Client: The target is the UDP-N-acetylglucosamine transferase subunit ALG13 from Myxobolidae: MIKSIFLTVGTTSFPELINAASSKKFCKMLKEMGIEEVTMQYGNGKTPNPHYYKSNDIKLNIFDFKNSITDDIQNCDIVICHAGSGSILEGLKHCKKLLVVINESLMNNHQIELAEKLASEEYLINCTIRNIQERFNEVFHNKLRQYHEVCDSKLGLYLTDYIKDISNSEHN

The starting nanobody, numbered sequentially, is: EVQLVESGGGLVQAGGSLRLSCAASGSISSSQAVGWYRQAPGKQRVVVASIFHTGYKFYSNSVKGRFTISRDNAKNTVYLQMNSLKPEDTAVYYCWLLTEYLRNYWGQGTQVTVSS

Co-folded model of the target and the binder:
């Protein structure tokens, strides 16, 4: 059964995502879909409001920063993350169902291009805040391609180089 | 091993109705979710509607209010009632089942064509 989510914004601030994921509508949807636990890394933003997690009897764990998030990623069924290249690669390396949320107001077009490219190759589902609930259902239902670090070391290097190329073109 | 067999597709005029059926060879009542996807020519397969083990029903925004998903657990059958059909509903419709062990099963698909 799919029961647990890890949501992360890395070390950055993405208050629109934290607020959307803490909303009455989103928490009610999570309960209706059988989600029992959410761990939320809010980074450099304000702490999430736990009210609707409590009222829907969903366990909420929150933190700003950790030395390692590997256990949080490994122990969940679905990862929701911002479109940071590090967060995307980490989710792929652990073969998680990955929903990548684009911050159209705070991120450059190259991060959008990366998320769209990987989504077109069926490694992840991308979304915006406006459609996060519908796209979360698609992540829950969709069969995504899996990336295996041990078996796909050449693909891992390719994806890392692709991410670096997008970041470097941003500085030109 | 779950087998899914769709029926009820066909050609219909815009504004018309169709009812899709999906017979499962195994129990659907213990599944994580059951539902319907569709794939239009040149597009990706997308969810149309689903029923979760909790009884929660999901509808995509494009079909909300026009389509109704239901199930009959005694018959191991899932239905999709499609009303007020539009040309953009033209697609191959696939039955889908996700087991409690997170194994995916797909039907072979049934064509729905909506003419203007």
């Amino acid at each position: 059964m799919i029961k647990s989510i890890f949501l992360t914004v890395g070390t950055t601030s993405f208050p629109e995502l934290i607020n959307a994921a803490s909303s009455k509508k989103f928490c009610k949807m999570l309960k209706e879909m059988g989600i029992e636990e959410v761990t939320m890394q809010y980074g450099n933003g304000k702490t999430p409001n736990p009210h609707y997690y409590k009222s829907n009897d969903i366990k909420l764990n929150i933190f700003d920063f950790k030395n390692s998030i590997t256990d949080d990623i490994q122990n969940c069924d679905i990862v929701i993350c911002h479109a940071g290249s590090g967060s995307i690669l980490e989710g792929l390396k652990h073969c998680k169902k990955l929903l990548v949320v684009i911050n159209e107001s705070l991120m450059n077009n190259h991060q959008i291009e990366l998320a769209e490219k990987l989504a077109s190759e069926e490694y992840l589902i991308n979304c915006t805040i406006r459609n996060i609930q519908e796209r979360f259902n698609e992540v829950f239902h969709n069969k995504l391609r899996q990336y295996h670090e041990v078996c796909d070391s050449k693909l891992g290097l390719y994806l890392t180089d692709y991410i670096k190329d997008i970041s470097n073109s941003e500085h030109n | 091993e779950v087998q899914l067999v769709e029926s009820g597709g066909g050609l219909v005029q815009a504004g018309g109705s169709l009812r899709l059926s999906c017979a499962a060879s195994g129990s659907i009542s213990s599944s994580q979710a059951v539902g319907w996807y569709r794939q239009a020519p040149g597009k990706q397969r997308v969810v149309v509607a689903s029923i979760f083990h909790t009884g929660y029903k999901f509808y995509s925004n494009s079909v909300k209010g026009r389509f109704t998903i239901s199930r009959d657990n005694a018959k191991n059958t899932v239905y999709l009632q499609m009303n007020s059909l539009k040309p953009e509903d033209t697609a191959v419709y696939y039955c889908w089942l996700l087991t409690e062990y997170l194994r995916n099963y797909w039907g072979q698909g049934t064509q729905v064509t909506v003419s203007s």

Consultant: The structures and changes in binding I describe are all predicted, not measured.

Client: Is the L102I mutant, in CDR3, predicted to bind more strongly than the starting sequence?

Consultant: Yes, it is predicted to be stronger. The starting nanobody has no reliable pose, whereas the mutant docks with I102 against the target's M1 and I2. Isoleucine plausibly suits these hydrophobic neighbours, though that doesn't explain why leucine fares worse. L102I joins the parent sequence.

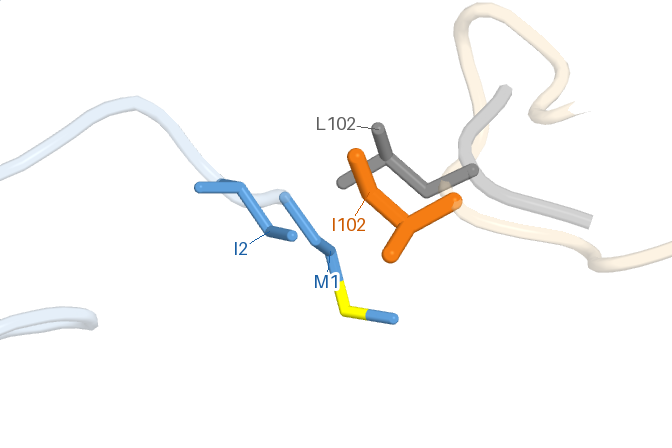
L102I near target M1 and I2, with the old binder overlaid on the new pose (old side chain gray, new orange, target residues blue). These views use one predicted model apiece and draw its polar contacts as dashes; the discussion ignores those that don't recur across predictions.

Client: Does T54S, in CDR2, sacrifice predicted binding strength?

Consultant: Yes, the predicted loss is large. T54 rests against the target's E32 and hydrogen-bonds to its backbone, while the serine mutant has no dependable pose. Serine keeps the hydroxyl, so threonine's methyl probably supplies packing or orients that bond.

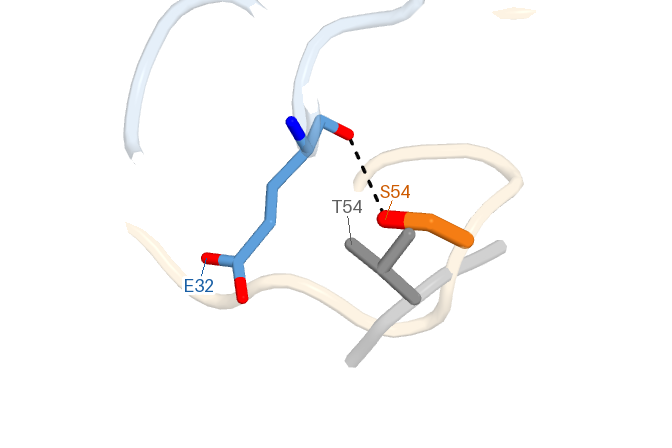
T54S beside target E32.

Client: Can Q32E, in CDR1, out-bind the parent sequence in the predictions?

Consultant: No, it is predicted to fall far short. The binder's Q32 hydrogen-bonds to the backbone of target I2 and M33, and with glutamate the placement becomes uncertain. The likely cause is trading an amide, which can donate hydrogen bonds, for a negative charge that cannot.

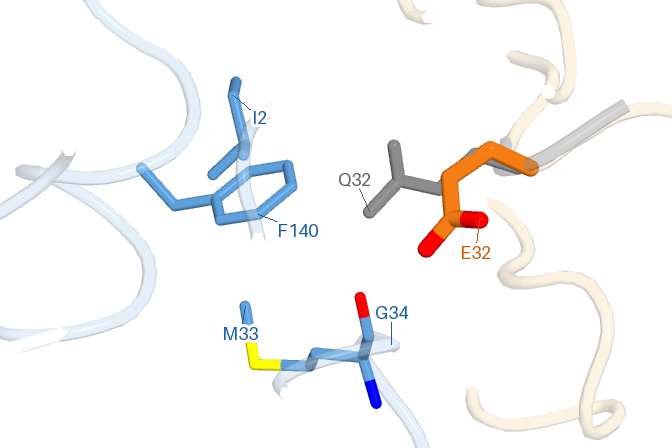
Q32E overlaid on the earlier pose, with target I2, M33, G34 and F140.

Client: Is F52I, in CDR2, expected to be a stronger binder?

Consultant: No, it is expected to be much weaker. F52 lies against the target's M33, F140 and H141, and the mutant finds no convincing pose. Isoleucine is hydrophobic too, but presumably cannot cover this patch as a flat ring does.

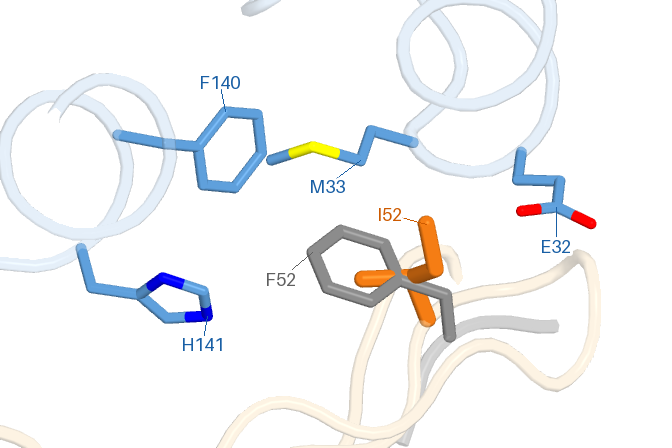
F52I overlaid on the earlier pose, with target E32, M33, F140 and H141.

Client: Does F58H, also in CDR2, cost any computed strength?

Consultant: Yes, the computed cost is heavy. F58 leans on the target's N137 and H141, while histidine leaves the pose unresolved. A smaller, more polar ring may pack there less well.

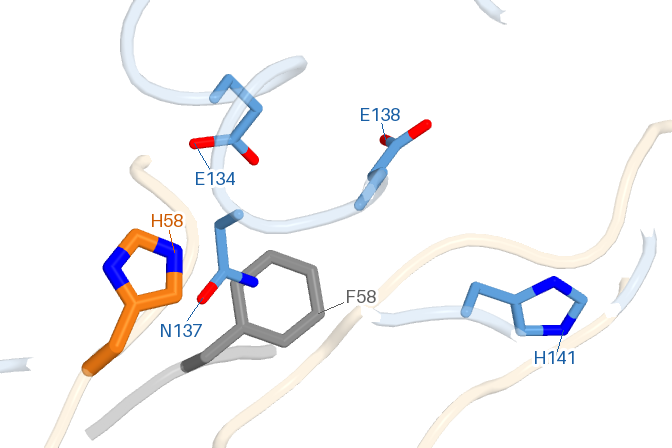
F58H near target E134, N137, E138 and H141.

Client: Can Y56H, in the same loop, beat the parent sequence's predicted binding?

Consultant: No, it is predicted to trail badly. Y56 touches the target's E32 and M33 and hydrogen-bonds to N137. The mutant cannot be placed reliably, perhaps because histidine is too short to do both jobs.

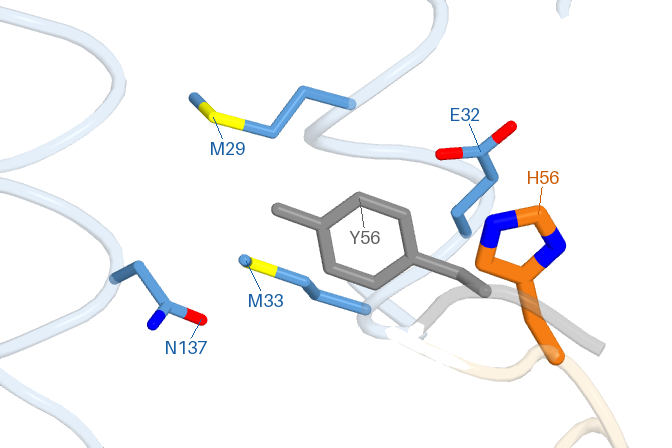
Y56H near target M29, E32, M33 and N137.

Client: Is Y56K modelled as a stronger binder?

Consultant: No, it is modelled as far weaker. Tyrosine's contacts with target E32, M33 and N137 again give way to an uncertain pose. Lysine has length, but a flexible, charged chain seems a poor substitute for the ring and hydroxyl.

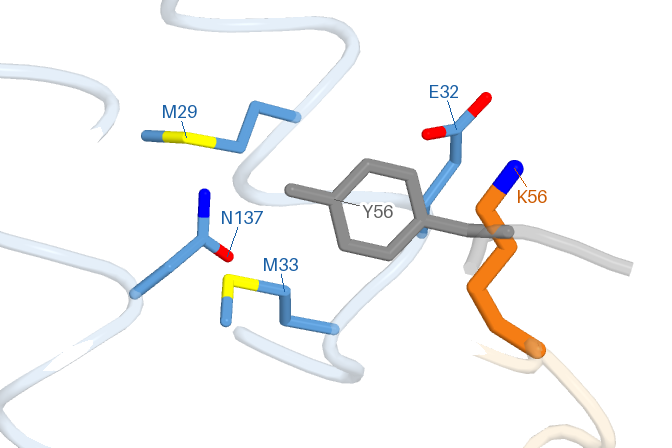
Y56K near target M29, E32, M33 and N137.

Client: Does I102A, in CDR3, give up predicted strength?

Consultant: No, predicted strength improves greatly. Isoleucine touches the target's M1 and I2, and alanine only M1, but the binder's Y56 now also reaches target M29. Removing bulk may let the whole nanobody settle more snugly. The parent sequence now carries A102.

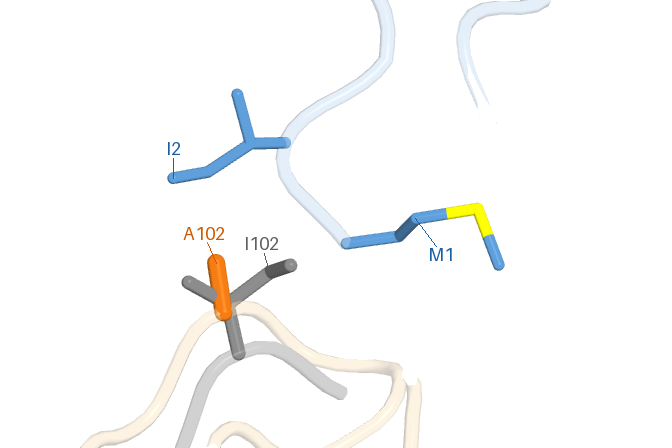
I102A beside target M1 and I2.

Client: Can F58N, in CDR2, out-bind this parent sequence in the models?

Consultant: No, its modelled binding falls well short. F58's packing against target N137 and H141 is replaced by no trustworthy pose. A small polar amide probably lacks the surface to span those residues.

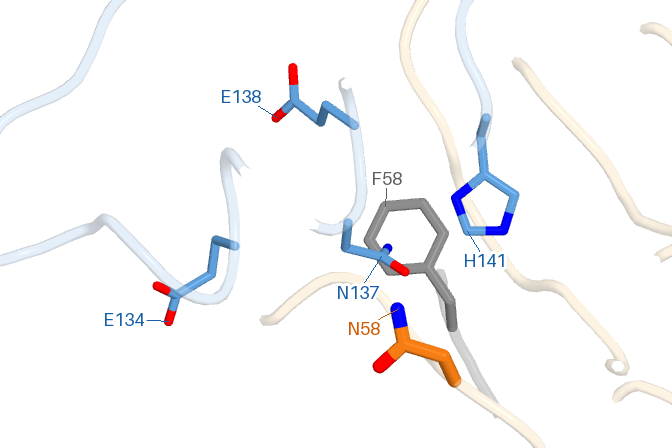
F58N near target E134, N137, E138 and H141.

Client: With A102 in place, is F58H predicted to be stronger than the parent sequence?

Consultant: No, it is predicted to be far weaker, although this time it docks. H58 keeps target N137 and touches and hydrogen-bonds to E134, but leaves H141. The binder's Q32 and H53 gain contacts with target I2 and M1, respectively. However, its F52 loses H141, Y56 loses M29, and V47 loses a backbone hydrogen bond to N142. The gains apparently cannot replace aromatic packing around H141.

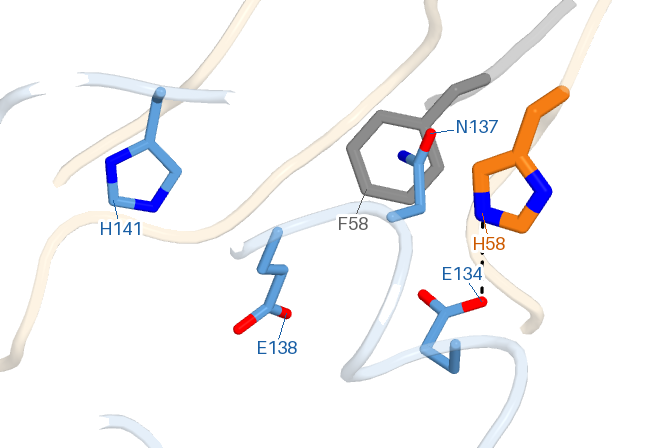
F58H on the A102 background, near target E134, N137, E138 and H141.

Client: Does F58P sacrifice expected strength?

Consultant: Yes, the expected sacrifice is large. Proline keeps target N137 but also loses H141. The binder's V47 picks up target E138 and its H53 picks up M1, while the V47 and Y56 hydrogen bonds to N142 and N137 disappear, as does A102's contact with M1. Proline may distort the backbone, but all these replacements suggest a need for phenylalanine's broad, nonpolar ring.

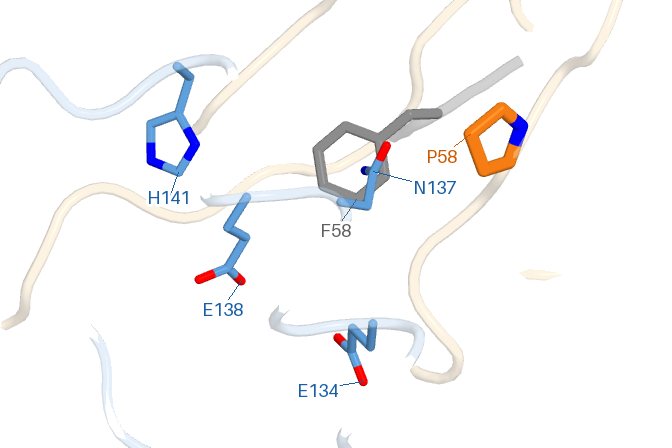
F58P near target E134, N137, E138 and H141.

Client: Can S50T, in CDR2, surpass the parent sequence's computed binding?

Consultant: No, its computed binding falls short. S50 sits against target H141 and hydrogen-bonds to it, whereas threonine bonds to N137 instead. The binder's Y37 and F52 also lose H141, and V47 loses its bond to N142. The added methyl may crowd H141 out of place. New contacts from binder Q32 to target I2 and V47 to E138, plus a hydrogen bond from Q44 to the A119 backbone, don't seem to compensate.

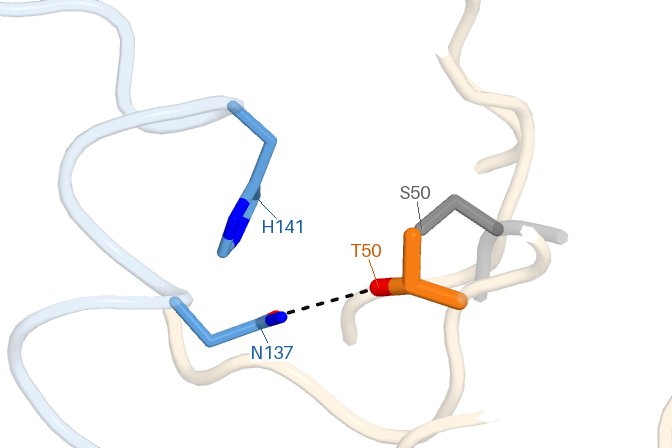
S50T near target N137 and H141.

Client: Is Y56R, in CDR2, a stronger binder by prediction?

Consultant: No, it is predicted to be much weaker. Arginine still touches target M29 and E32 and forms a salt bridge with E32, but gives up M33 and the hydrogen bond to N137. As with lysine, positive charge seems less useful than tyrosine's combination of packing and hydrogen bonding.

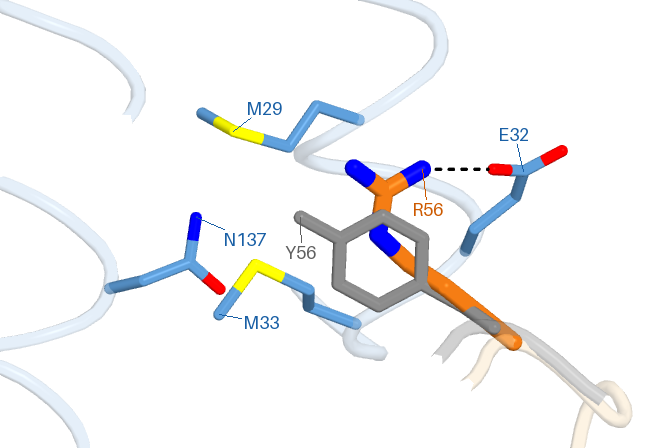
Y56R near target M29, E32, M33 and N137.

Client: Does L98F, in CDR3, lower modelled strength?

Consultant: Yes, modelled strength drops sharply. Both side chains contact the target's I2 and F140, and the binder's Q32 gains F140. Yet its Y56 loses M29 and the bond to N137, and A102 loses M1. The larger ring may shift the binder and loosen contacts elsewhere.

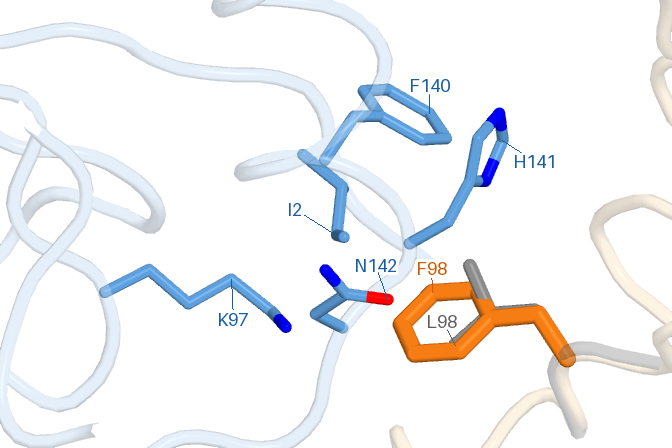
L98F with the old binder overlaid on the new pose, near target I2, K97, F140, H141 and N142.

Client: Can Q32Y, in CDR1, outdo the parent sequence in predicted binding?

Consultant: No, it is predicted to lag far behind. The binder's Q32 now touches target M1 as well as bonding to the I2 and M33 backbone, while tyrosine yields no reliable pose. The ring is probably too bulky and, like glutamate, cannot reproduce the amide's bonding.

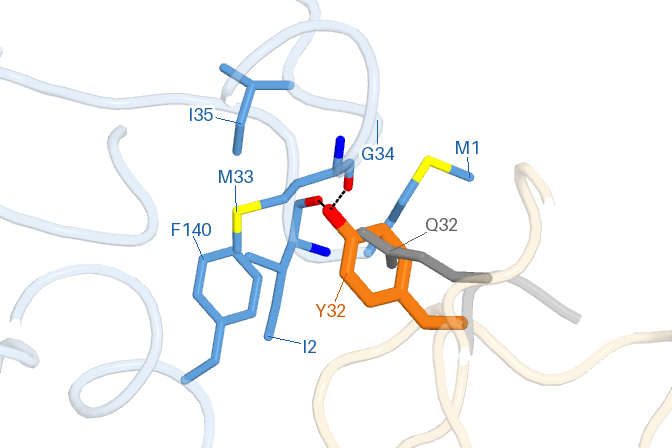
Q32Y near target M1, I2, M33, G34, I35 and F140.

Client: Is L98M, in CDR3, computed to bind more tightly?

Consultant: No, it is computed to be far weaker. Methionine keeps target I2 but loses F140, while the binder's Y56 loses M29 and V47 loses its bond to N142. Together with phenylalanine, this suggests that leucine's compact, branched shape matters beyond hydrophobicity.

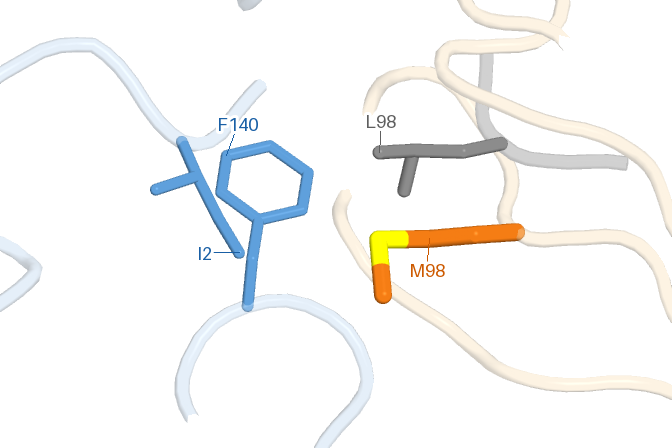
L98M beside target I2 and F140.

Client: Does S50I, in CDR2, sacrifice predicted strength?

Consultant: Yes, a great deal in the predictions. Serine's close, hydrogen-bonded contact with target H141 gives way to an undetermined pose. Isoleucine is bulkier than threonine and has no hydroxyl, consistent with a tight site that prefers a small polar residue.

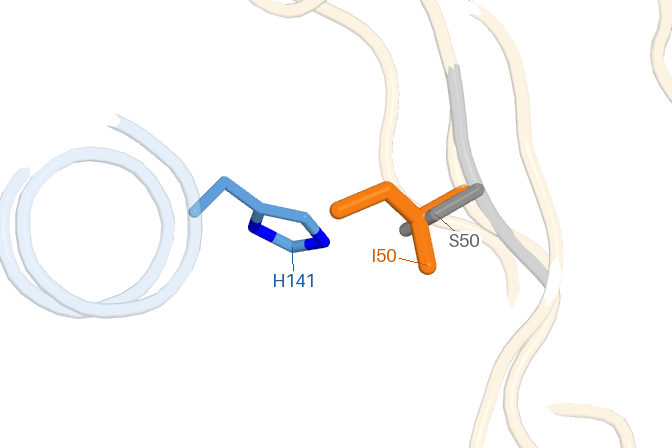
S50I overlaid on the earlier pose, beside target H141.

Client: Can E100V, in CDR3, out-bind the parent sequence in the models?

Consultant: No, predicted binding is about tied. Both residues make a backbone-to-backbone hydrogen bond with target M1, which likely explains why the side chain matters little. The parent sequence keeps E100.

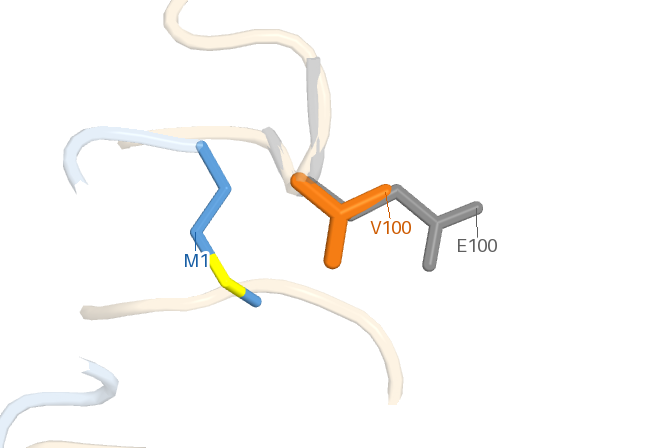
E100V beside target M1.

Client: Which design comes out best overall?

Consultant: The one with alanine in place of the original L102, reached through isoleucine. It has a confident modelled interface and far better predicted binding than the start: EVQLVESGGGLVQAGGSLRLSCAASGSISSSQAVGWYRQAPGKQRVVVASIFHTGYKFYSNSVKGRFTISRDNAKNTVYLQMNSLKPEDTAVYYCWLLTEYARNYWGQGTQVTVSS

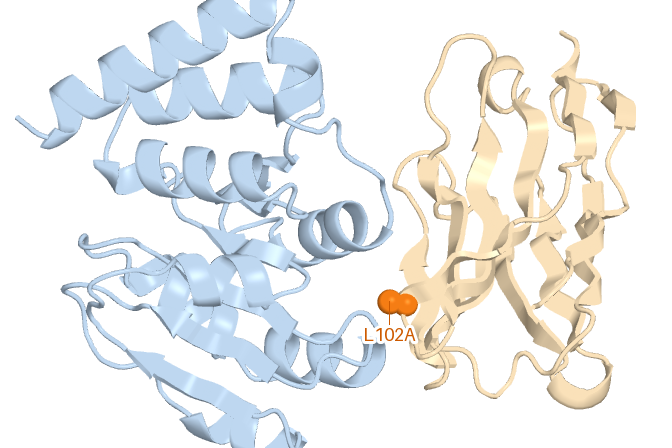
The final complex, with the target pale blue, the binder pale orange and the side chain that differs from the start as orange spheres.

Client: What does this target want from a binder?

Consultant: The predictions favor enclosing the target's H141 with a small hydrogen-bonding serine at binder position 50 and phenylalanines at 52 and 58. The binder's Y37, V47 and W96 also surround H141, and its N61 bonds to target E134, though none of these is varied here.

Along the target's helix from M29 to M33, they favor threonine at binder position 54 and tyrosine at 56, whose hydrogen bond reaches N137. Near the target's N-terminus, they favor glutamine's neutral amide at 32, leucine at 98 against I2 and F140, and a small alanine at 102. Position 100 works through its backbone and accepts glutamate or valine.

They disfavor extra bulk at 50, 98 or 102, charge at 32 or 56, and trading the binder's aromatic packing for an isolated hydrogen bond or salt bridge.